Target, N-acetyltransferase: MSKQKGTLLCSHASWESMDELAGRKIELPCGAIAWWPCHVATQTIGVGTVIGALAHIGRDVVIGDNCRIQGTAYIADKTQIGSEVFIGPGAVITNDRHPPSNGRWSPIMVADKAIIGANATLVAGIRIGEGSVVAAGAVVTKDVPPNEVWGGNPAKFLMGKSAKKQSSTFYRSV

Starting nanobody, numbered sequentially rather than by an antibody scheme: DVQLVESGGGLVQPGGSLRLSCAASESISKFYLMAWYRQGPGEQRELVAVITNDGTTIYADSVKGRFTISRDNAKNMVYLLMSNLRPEDTAVYYCNRYYSSPWGQGTQVTVSS

Predicted starting complex, target first:
């Protein structure tokens, strides 16, 4: 009794419930993993993809293989996400540029190997190119070409990712 | 990695039907998602349909109710049955394991009167 008097606020509350607060792994039929609690309203999720707790995955979303969808990310209905994509925590992927659109949405496409930084916002109707990086906190209002890094609000080109680019002068002009 | 060869395209009148085929160089049973895409003149490649290994499908709004995707894992084939074709369906059609490089050459579908 007395050994709990300094911390006991409610006798039926205990630290034994800490494991429940750490989330619960749910294996989806496709072999992807979702960490409960979360909202997953689509079955079209590829093998090896992991969805973090508190993520929201909308209806008719398609996610490829081996993606990492971090907790608290919001992925709007009809979003198309390729394979090997990283979606940072708190990122918001939208589908309605001028709400309410009464179902005339402009879904976003995020191509393979793209990295979407924490708390980034993707404005409806854009395409995020293969291997591109959207910096944390960016607000992306235009398409991001493949293998480029974009950041800021509104997001702008910051740098390229590949030494394989054929025009180094164009690459350096930014 | 996987080589994909699309076939079955051609010239068809509005309201007509075509069946596209996609032959894969290795077992597609390893890929939970398979898809058809299209690219019209001057347009970006867009998703048309997706199918999972267990038969769940998603269609672009523009083709829903007219197109049917299917797969035969034993034959390493993916199909797209296109019905009630419209001029706006004119495009090069590609199959893939969902937005994965490399892409095949595609098959041309032309819908004109």
């Amino acid at each position: 009794m007395s050994k709990q008097k300094g911390t006991l606020l409610c006798s039926h509350a205990s630290w034994e419930s800490m494991d429940e607060l750490a989330g619960r792994k749910i294996e989806l039929p496709c072999g992807a993993i979702a960490w409960w609690p979360c909202h997953v309203a689509t079955q079209t999720i590829g093998v090896g993809t992991v969805i973090g707790a508190l993520a929201h995955i909308g209806r008719d979303v398609v996610i490829g293989d081996n993606c990492r969808i971090q907790g608290t990310a919001y992925i709007a209905d009809k979003t198309q996400i390729g394979s090997e994509v990283f979606i940072g925590p708190g990122a918001v992927i939208t589908n309605d540029r001028h709400p309410p659109s009464n179902g005339r949405w402009s879904p976003i496409m995020v191509a393979d190997k793209a990295i979407i930084g924490a708390n980034a916002t993707l404005v409806a109707g854009i395409r995020i190119g293969e291997g591109s990086v959207v910096a944390a906190g960016a607000v992306v209002t235009k398409d991001v070409p493949p293998n480029e890094v974009w950041g800021g609000n509104p997001a702008k080109f910051l740098m390229g990712k590949s030494a394989k680019k054929q025009s180094s002068t164009f690459y350096r002009s930014v | 990695d996987v080589q994909l060869v699309e076939s079955g395209g051609g010239l068809v009148q509005p309201g007509g039907s075509l069946r596209l085929s996609c032959a894969a160089s290795e077992s597609i049973s390893k890929f939970y998602l398979m898809a058809w895409y299209r690219q019209g003149p001057g347009e970006q490649r867009e998703l048309v349909a997706v199918i999972t290994n267990d038969g769940t499908t998603i269609y672009a709004d523009s083709v829903k109710g007219r197109f049917t995707i299917s797969r035969d894992n034993a034959k390493n084939m993916v199909y797209l049955l296109m019905s009630n074709l419209r001029p706006e369906d004119t495009a090069v059609y590609y199959c893939n394991r969902y937005y994965s490089s490399p892409w095949g050459q595609g098959t041309q579908v032309t819908v004109s009167s």

All structures and outcomes here were computed rather than measured, so every statement about binding is a prediction.

## Round 1: Thr52Met

Thr52, in the binder's CDR2, rested against target Thr44. The Thr52Met variant was dropped, as it was predicted to bind worse than the starting design. It could not be placed reliably on the target, so its contacts are unknown. Methionine may be too long for the space beside Thr44.

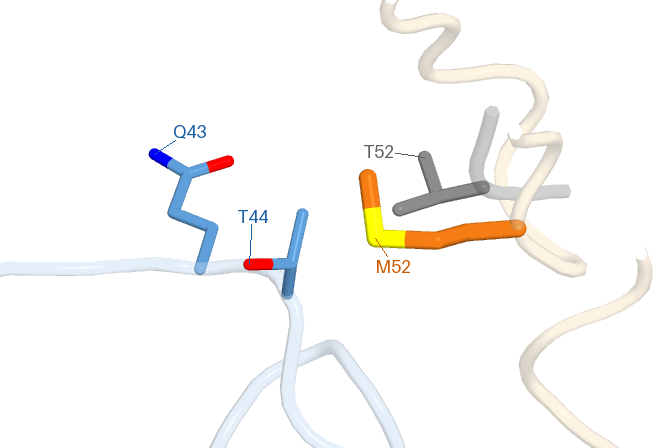
Thr52Met near target Gln43 and Thr44, with the old side chain gray, the new one orange and target residues blue. These views use one predicted model apiece and draw its polar contacts as dashes; some don't hold up in repeat predictions, and the text doesn't count them.

## Round 2: Ile58Leu

Ile58, also in CDR2, lay against target Thr44, Asp60 and Val62. Ile58Leu improved predicted engagement and became the working design. Leucine touched the same residues, so the contacts do not explain the gain. Branching farther from the backbone may fit this surface more comfortably.

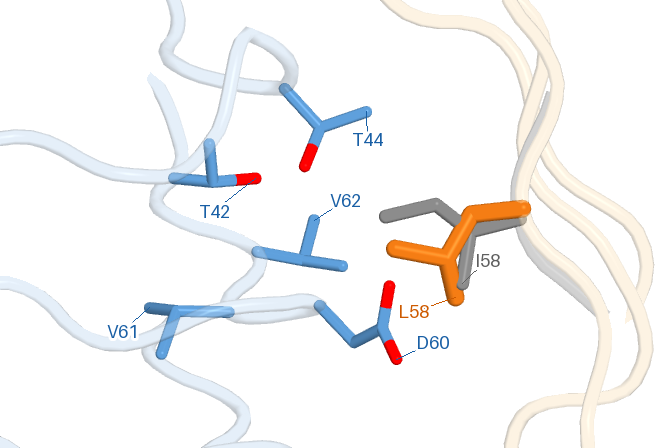
Ile58Leu with target Thr44, Asp60 and Val62.

## Round 3: Ser100Lys

Ser100, in CDR3, only grazed target Asp112. Ser100Lys was probably neutral for predicted binding, and the working design kept serine. The lysine formed a salt bridge with target Glu84, whose benefit may have been offset by the cost of restraining and desolvating a flexible side chain.

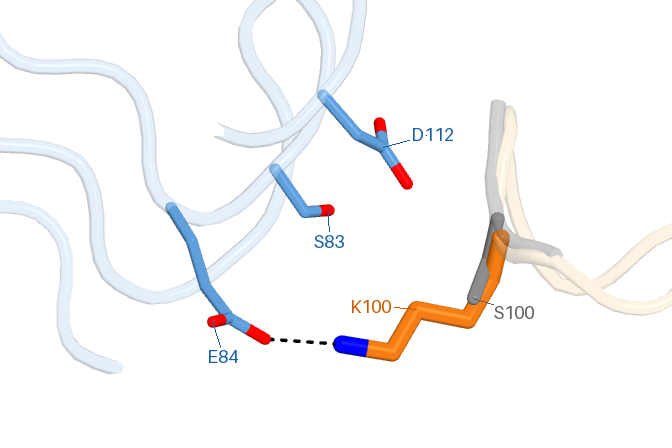
Ser100Lys with target Ser83, Glu84 and Asp112.

## Round 4: Tyr32Ser/Thr56Ser

Tyr32, in CDR1, leaned on target Cys30, while Thr56, in CDR2, touched and hydrogen-bonded to target Gln43. The Tyr32Ser/Thr56Ser variant was a keeper, predicted to bind better.

Ser32 settled against target Gly46 and Val47, hydrogen-bonding to the Val47 backbone and to Asp65. Ser56 preserved the Gln43 interactions, while binder Leu33 lost its packing with Thr44. A small hydroxyl group nestling into the target loop is a plausible explanation, but neither change was tested alone.

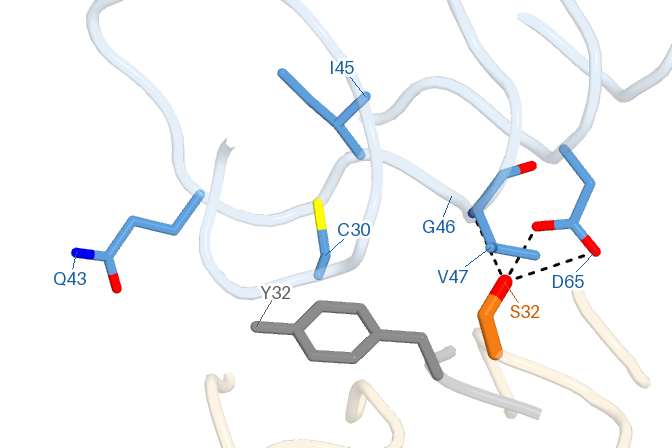
Tyr32Ser with target Cys30, Gly46, Val47 and Asp65.

## Round 5: Ser100Lys

Ser100Lys was tried again, now alongside Ser32 and Ser56, with Ser100 still just brushing target Asp112. Predicted engagement improved greatly, and the change entered the working design.

This time the lysine made a salt bridge with Asp112 and a hydrogen bond to target Ser83. The round 4 changes may have shifted the binder enough to offer it better partners. The same substitution can evidently fare differently in another background.

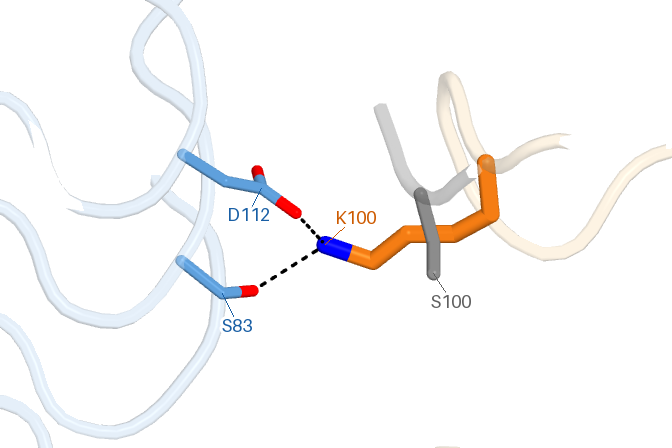
Ser100Lys with target Ser83 and Asp112.

## Round 6: Lys100Arg

Binder Lys100 linked target Ser83 and Asp112. Lys100Arg gave what was probably a worse binder in the model, so lysine stayed. Arginine retained the hydrogen bond and the salt bridge, leaving the decline unexplained by contacts. Its broad, flat guanidinium group may fit less well than lysine's compact amine.

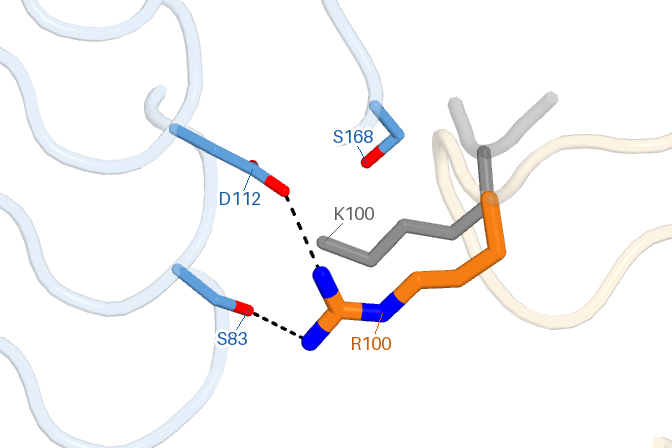
Lys100Arg with target Ser83, Asp112 and Ser168.

## Round 7: Val50Ile

Val50, in CDR2, sat against target Thr44 and Val62. The Val50Ile variant was predicted to bind worse and was dropped. Isoleucine reached the same residues and no others, so its extra carbon may simply have crowded an already filled space.

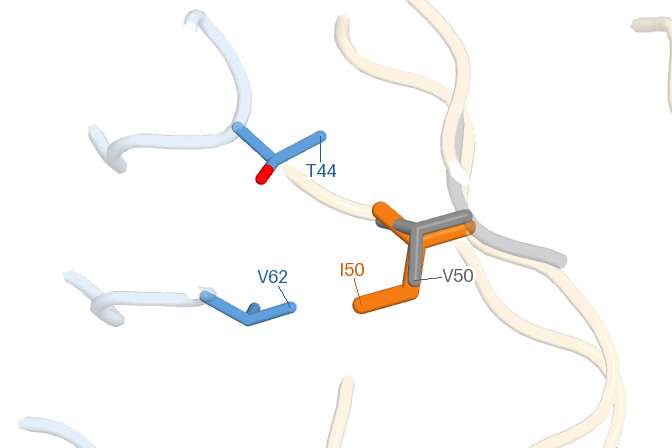
Val50Ile with target Thr44 and Val62.

## Round 8: Leu33Val/Leu58His

Leu33, in CDR1, lightly skimmed target residues Thr44 to Gly46 and Val62 to Gly64. Leu58 covered target Thr44, Asp60 and Val62. Leu33Val/Leu58His sharply reduced predicted engagement and was discarded.

No dependable model of the complex emerged. Valine shortens the reach of position 33, and histidine puts a polar ring where an aliphatic side chain had served. Either or both could be responsible.

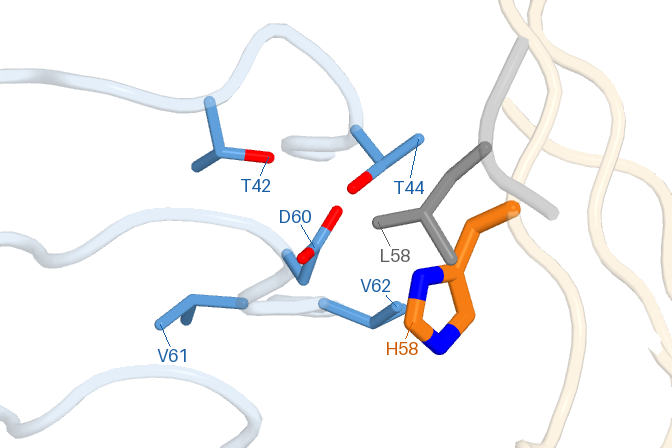
Leu58His with target Thr44, Asp60 and Val62.

## Round 9: Ser32Arg/Tyr98Leu

Binder Ser32 touched target Gly46 and Val47 and hydrogen-bonded to the Val47 backbone and Asp65. Tyr98, in CDR3, lay across target Val62, Gly64 and Ile81, hydrogen-bonding to the backbones of Val62 and Ile81. Ser32Arg/Tyr98Leu was modelled as a far worse binder and was not kept.

Arg32 moved to Cys30 and bonded to the Gln43 and Ile45 backbones instead. Leu98, lacking a hydroxyl, kept only a nonpolar contact with Val62. CDR2 lost some packing, while framework Gln44 and Arg45 met target Arg127, suggesting that the binder had tilted. Both changed positions gave up their original hydrogen bonds, so neither can be singled out.

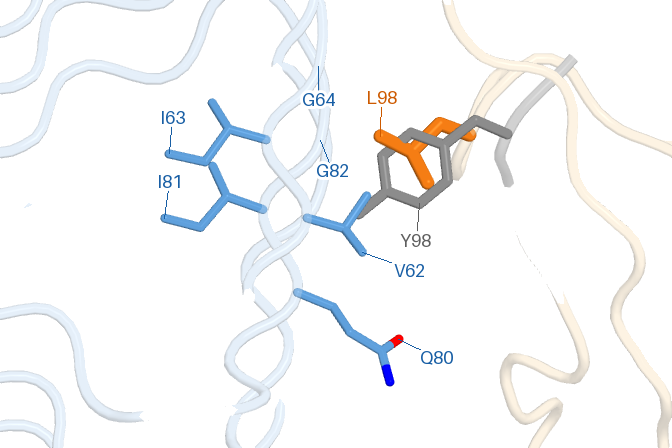
Tyr98Leu with target Val62, Gly64 and Ile81.

## Round 10: Thr52Ile

Binder Thr52 still rested on target Thr44. The Thr52Ile variant was dropped, with far weaker predicted binding. As with methionine, its placement was too uncertain to read contacts from. Isoleucine keeps threonine's branching but is larger and has no hydroxyl, so the two results suggest a need for small size, polarity or both.

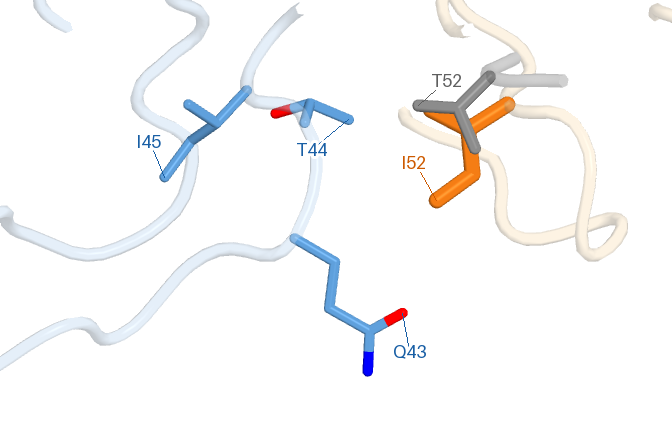
Thr52Ile with target Gln43, Thr44 and Ile45.

## Round 11: Ser32Lys

Binder Ser32 sat against target Gly46 and Val47, bonded to the Val47 backbone and Asp65. Ser32Lys cut predicted engagement severely, and serine stayed.

Lysine touched Cys30 and Val47 but lost the hydrogen bonds and formed no salt bridge with Asp65. Farther away, binder Asp54 left target Pro29, and Lys100 let go of Ser83 and Asp112. New contacts from Leu33 to target Thr44 and Gln44 to target Arg127 did not compensate. A long side chain here probably displaces the whole binder.

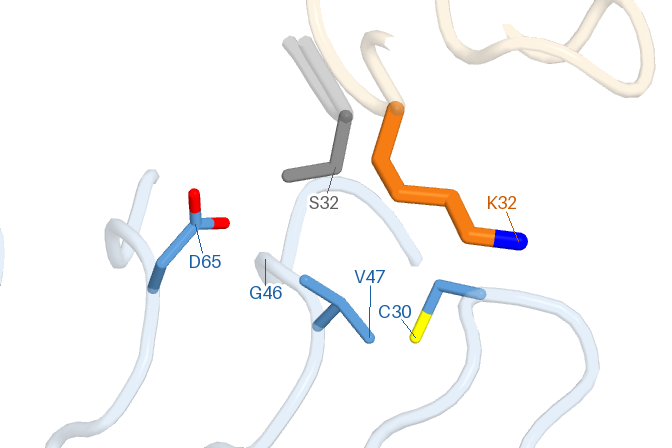
Ser32Lys with target Cys30, Gly46, Val47 and Asp65.

## Round 12: Asp54Phe

Asp54, in CDR2, touched target Pro29 and Cys30. Asp54Phe was probably a worse binder, going by the prediction, and was set aside. The ring met the same residues and binder Leu33 regained Thr44, but Lys100 lost its hydrogen bond to target Ser83. The bulkier side chain may have nudged the binder without finding new surface to cover.

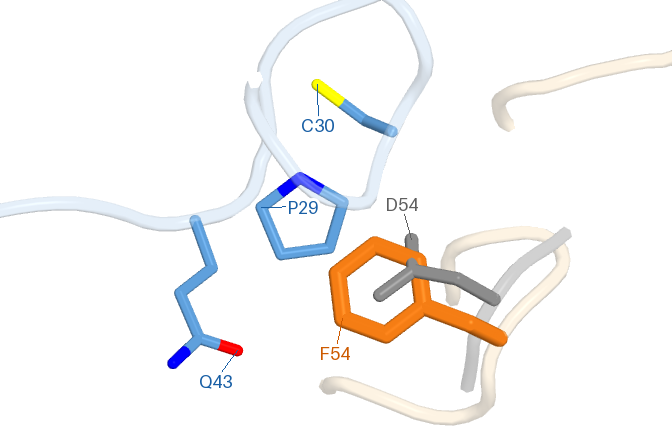
Asp54Phe with target Pro29, Cys30 and Gln43.

## Round 13: Tyr99Met

Tyr99, in CDR3, lay against target Met109. The Tyr99Met variant was expected to bind better and became the working design. Methionine held on to Met109 and also reached target Gly82 and Ala111. Its flexible, nonpolar chain likely follows this patch more closely than a rigid ring can.

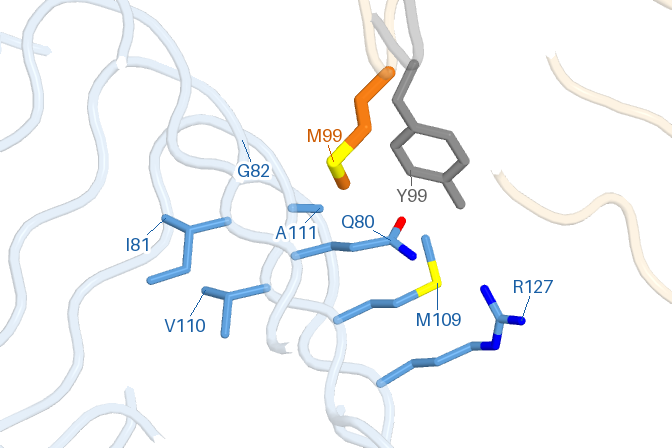
Tyr99Met with target Gly82, Met109 and Ala111.

## Round 14: Asp54Ile

In the updated working design, binder Asp54 touched only target Pro29. Asp54Ile left predicted engagement comparable, and aspartate was retained. Isoleucine added contact with Cys30, but binder Ser32 lost its hydrogen bond to the target's Val47 backbone, and these effects may have cancelled. As with phenylalanine, a hydrophobic residue here came with a lost bond elsewhere.

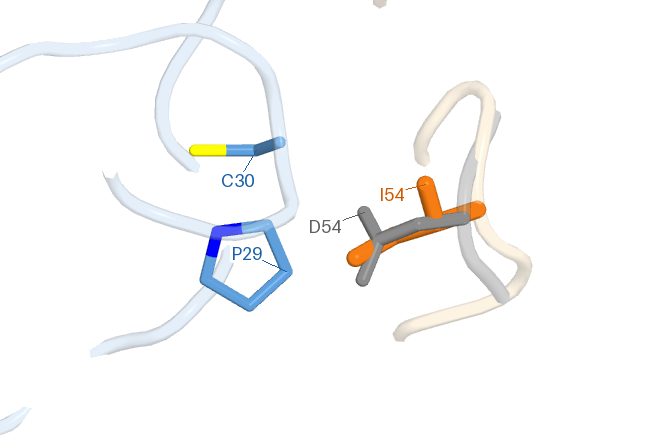
Asp54Ile with target Pro29 and Cys30.

## Round 15: Ser32Thr/Val50His

Binder Ser32 touched target Val47 and hydrogen-bonded to its backbone and to Asp65, while Val50 rested on target Val62. Ser32Thr/Val50His was modelled as a much worse binder and was discarded.

The model found no convincing arrangement for the complex. Threonine's added methyl might crowd the loop, and histidine is larger and more polar than valine. Both ideas fit earlier rounds, but the effects cannot be separated.

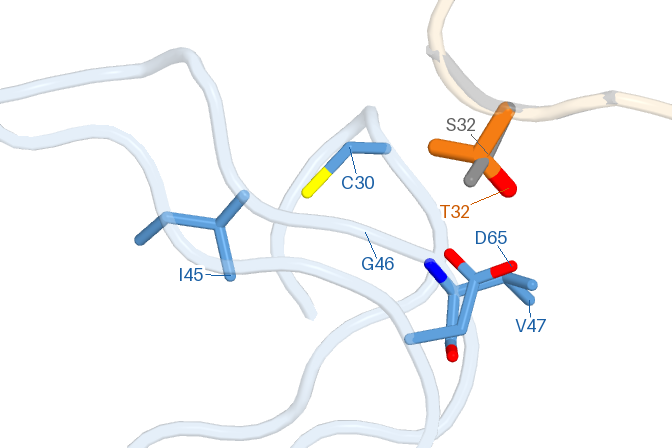
Ser32Thr, laid onto the earlier design's pose, with target Gly46, Val47 and Asp65.

## Final design

The best design came from round 13 and carried Tyr32Ser/Thr56Ser/Ile58Leu/Tyr99Met/Ser100Lys. It had a confidently modelled interface and was predicted to bind far better than the starting nanobody.

Final sequence: DVQLVESGGGLVQPGGSLRLSCAASESISKFSLMAWYRQGPGEQRELVAVITNDGSTLYADSVKGRFTISRDNAKNMVYLLMSNLRPEDTAVYYCNRYMKSPWGQGTQVTVSS

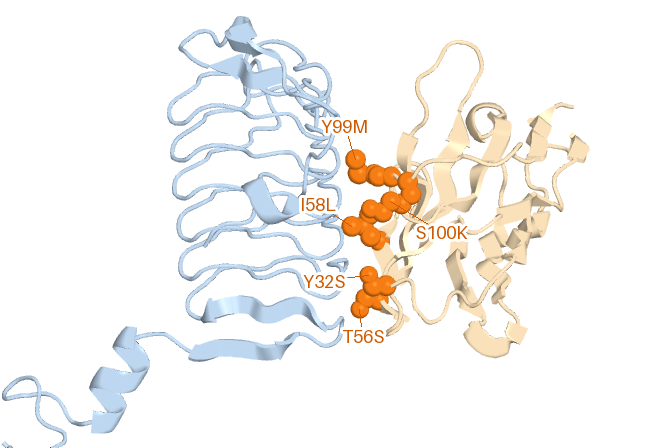
The final complex, with the target pale blue, the binder pale orange and side chains that differ from the start as orange spheres.

## What this target wants

The predictions favored small, closely fitting side chains against the target's loops. Binder Ser32 suited the Val47 backbone and Asp65, and Thr52 suited Thr44. Val50 and Leu58 provided modest aliphatic cover for target Val62, while serine or threonine at 56 could bond to Gln43.

In CDR3, the predictions favored flexible, nonpolar Met99 over target Gly82, Met109 and Ala111, and Lys100 where it could reach Ser83 and Asp112. Tyr98 hydrogen-bonded to the target backbone at Val62 and Ile81 and looks worth preserving, though it was never changed alone. Framework Leu47, Asp61 and Lys64 met target Gln80, Lys78 and Asp60, respectively, but went untested.

The predictions argued against extra bulk at binder positions 32, 50 and 52, arginine at 100 and phenylalanine at 54, where isoleucine also gained nothing. Histidine at 50 or 58 is suspect, though only tried with other changes. Overall, they favored close fit and intact hydrogen bonds over added size.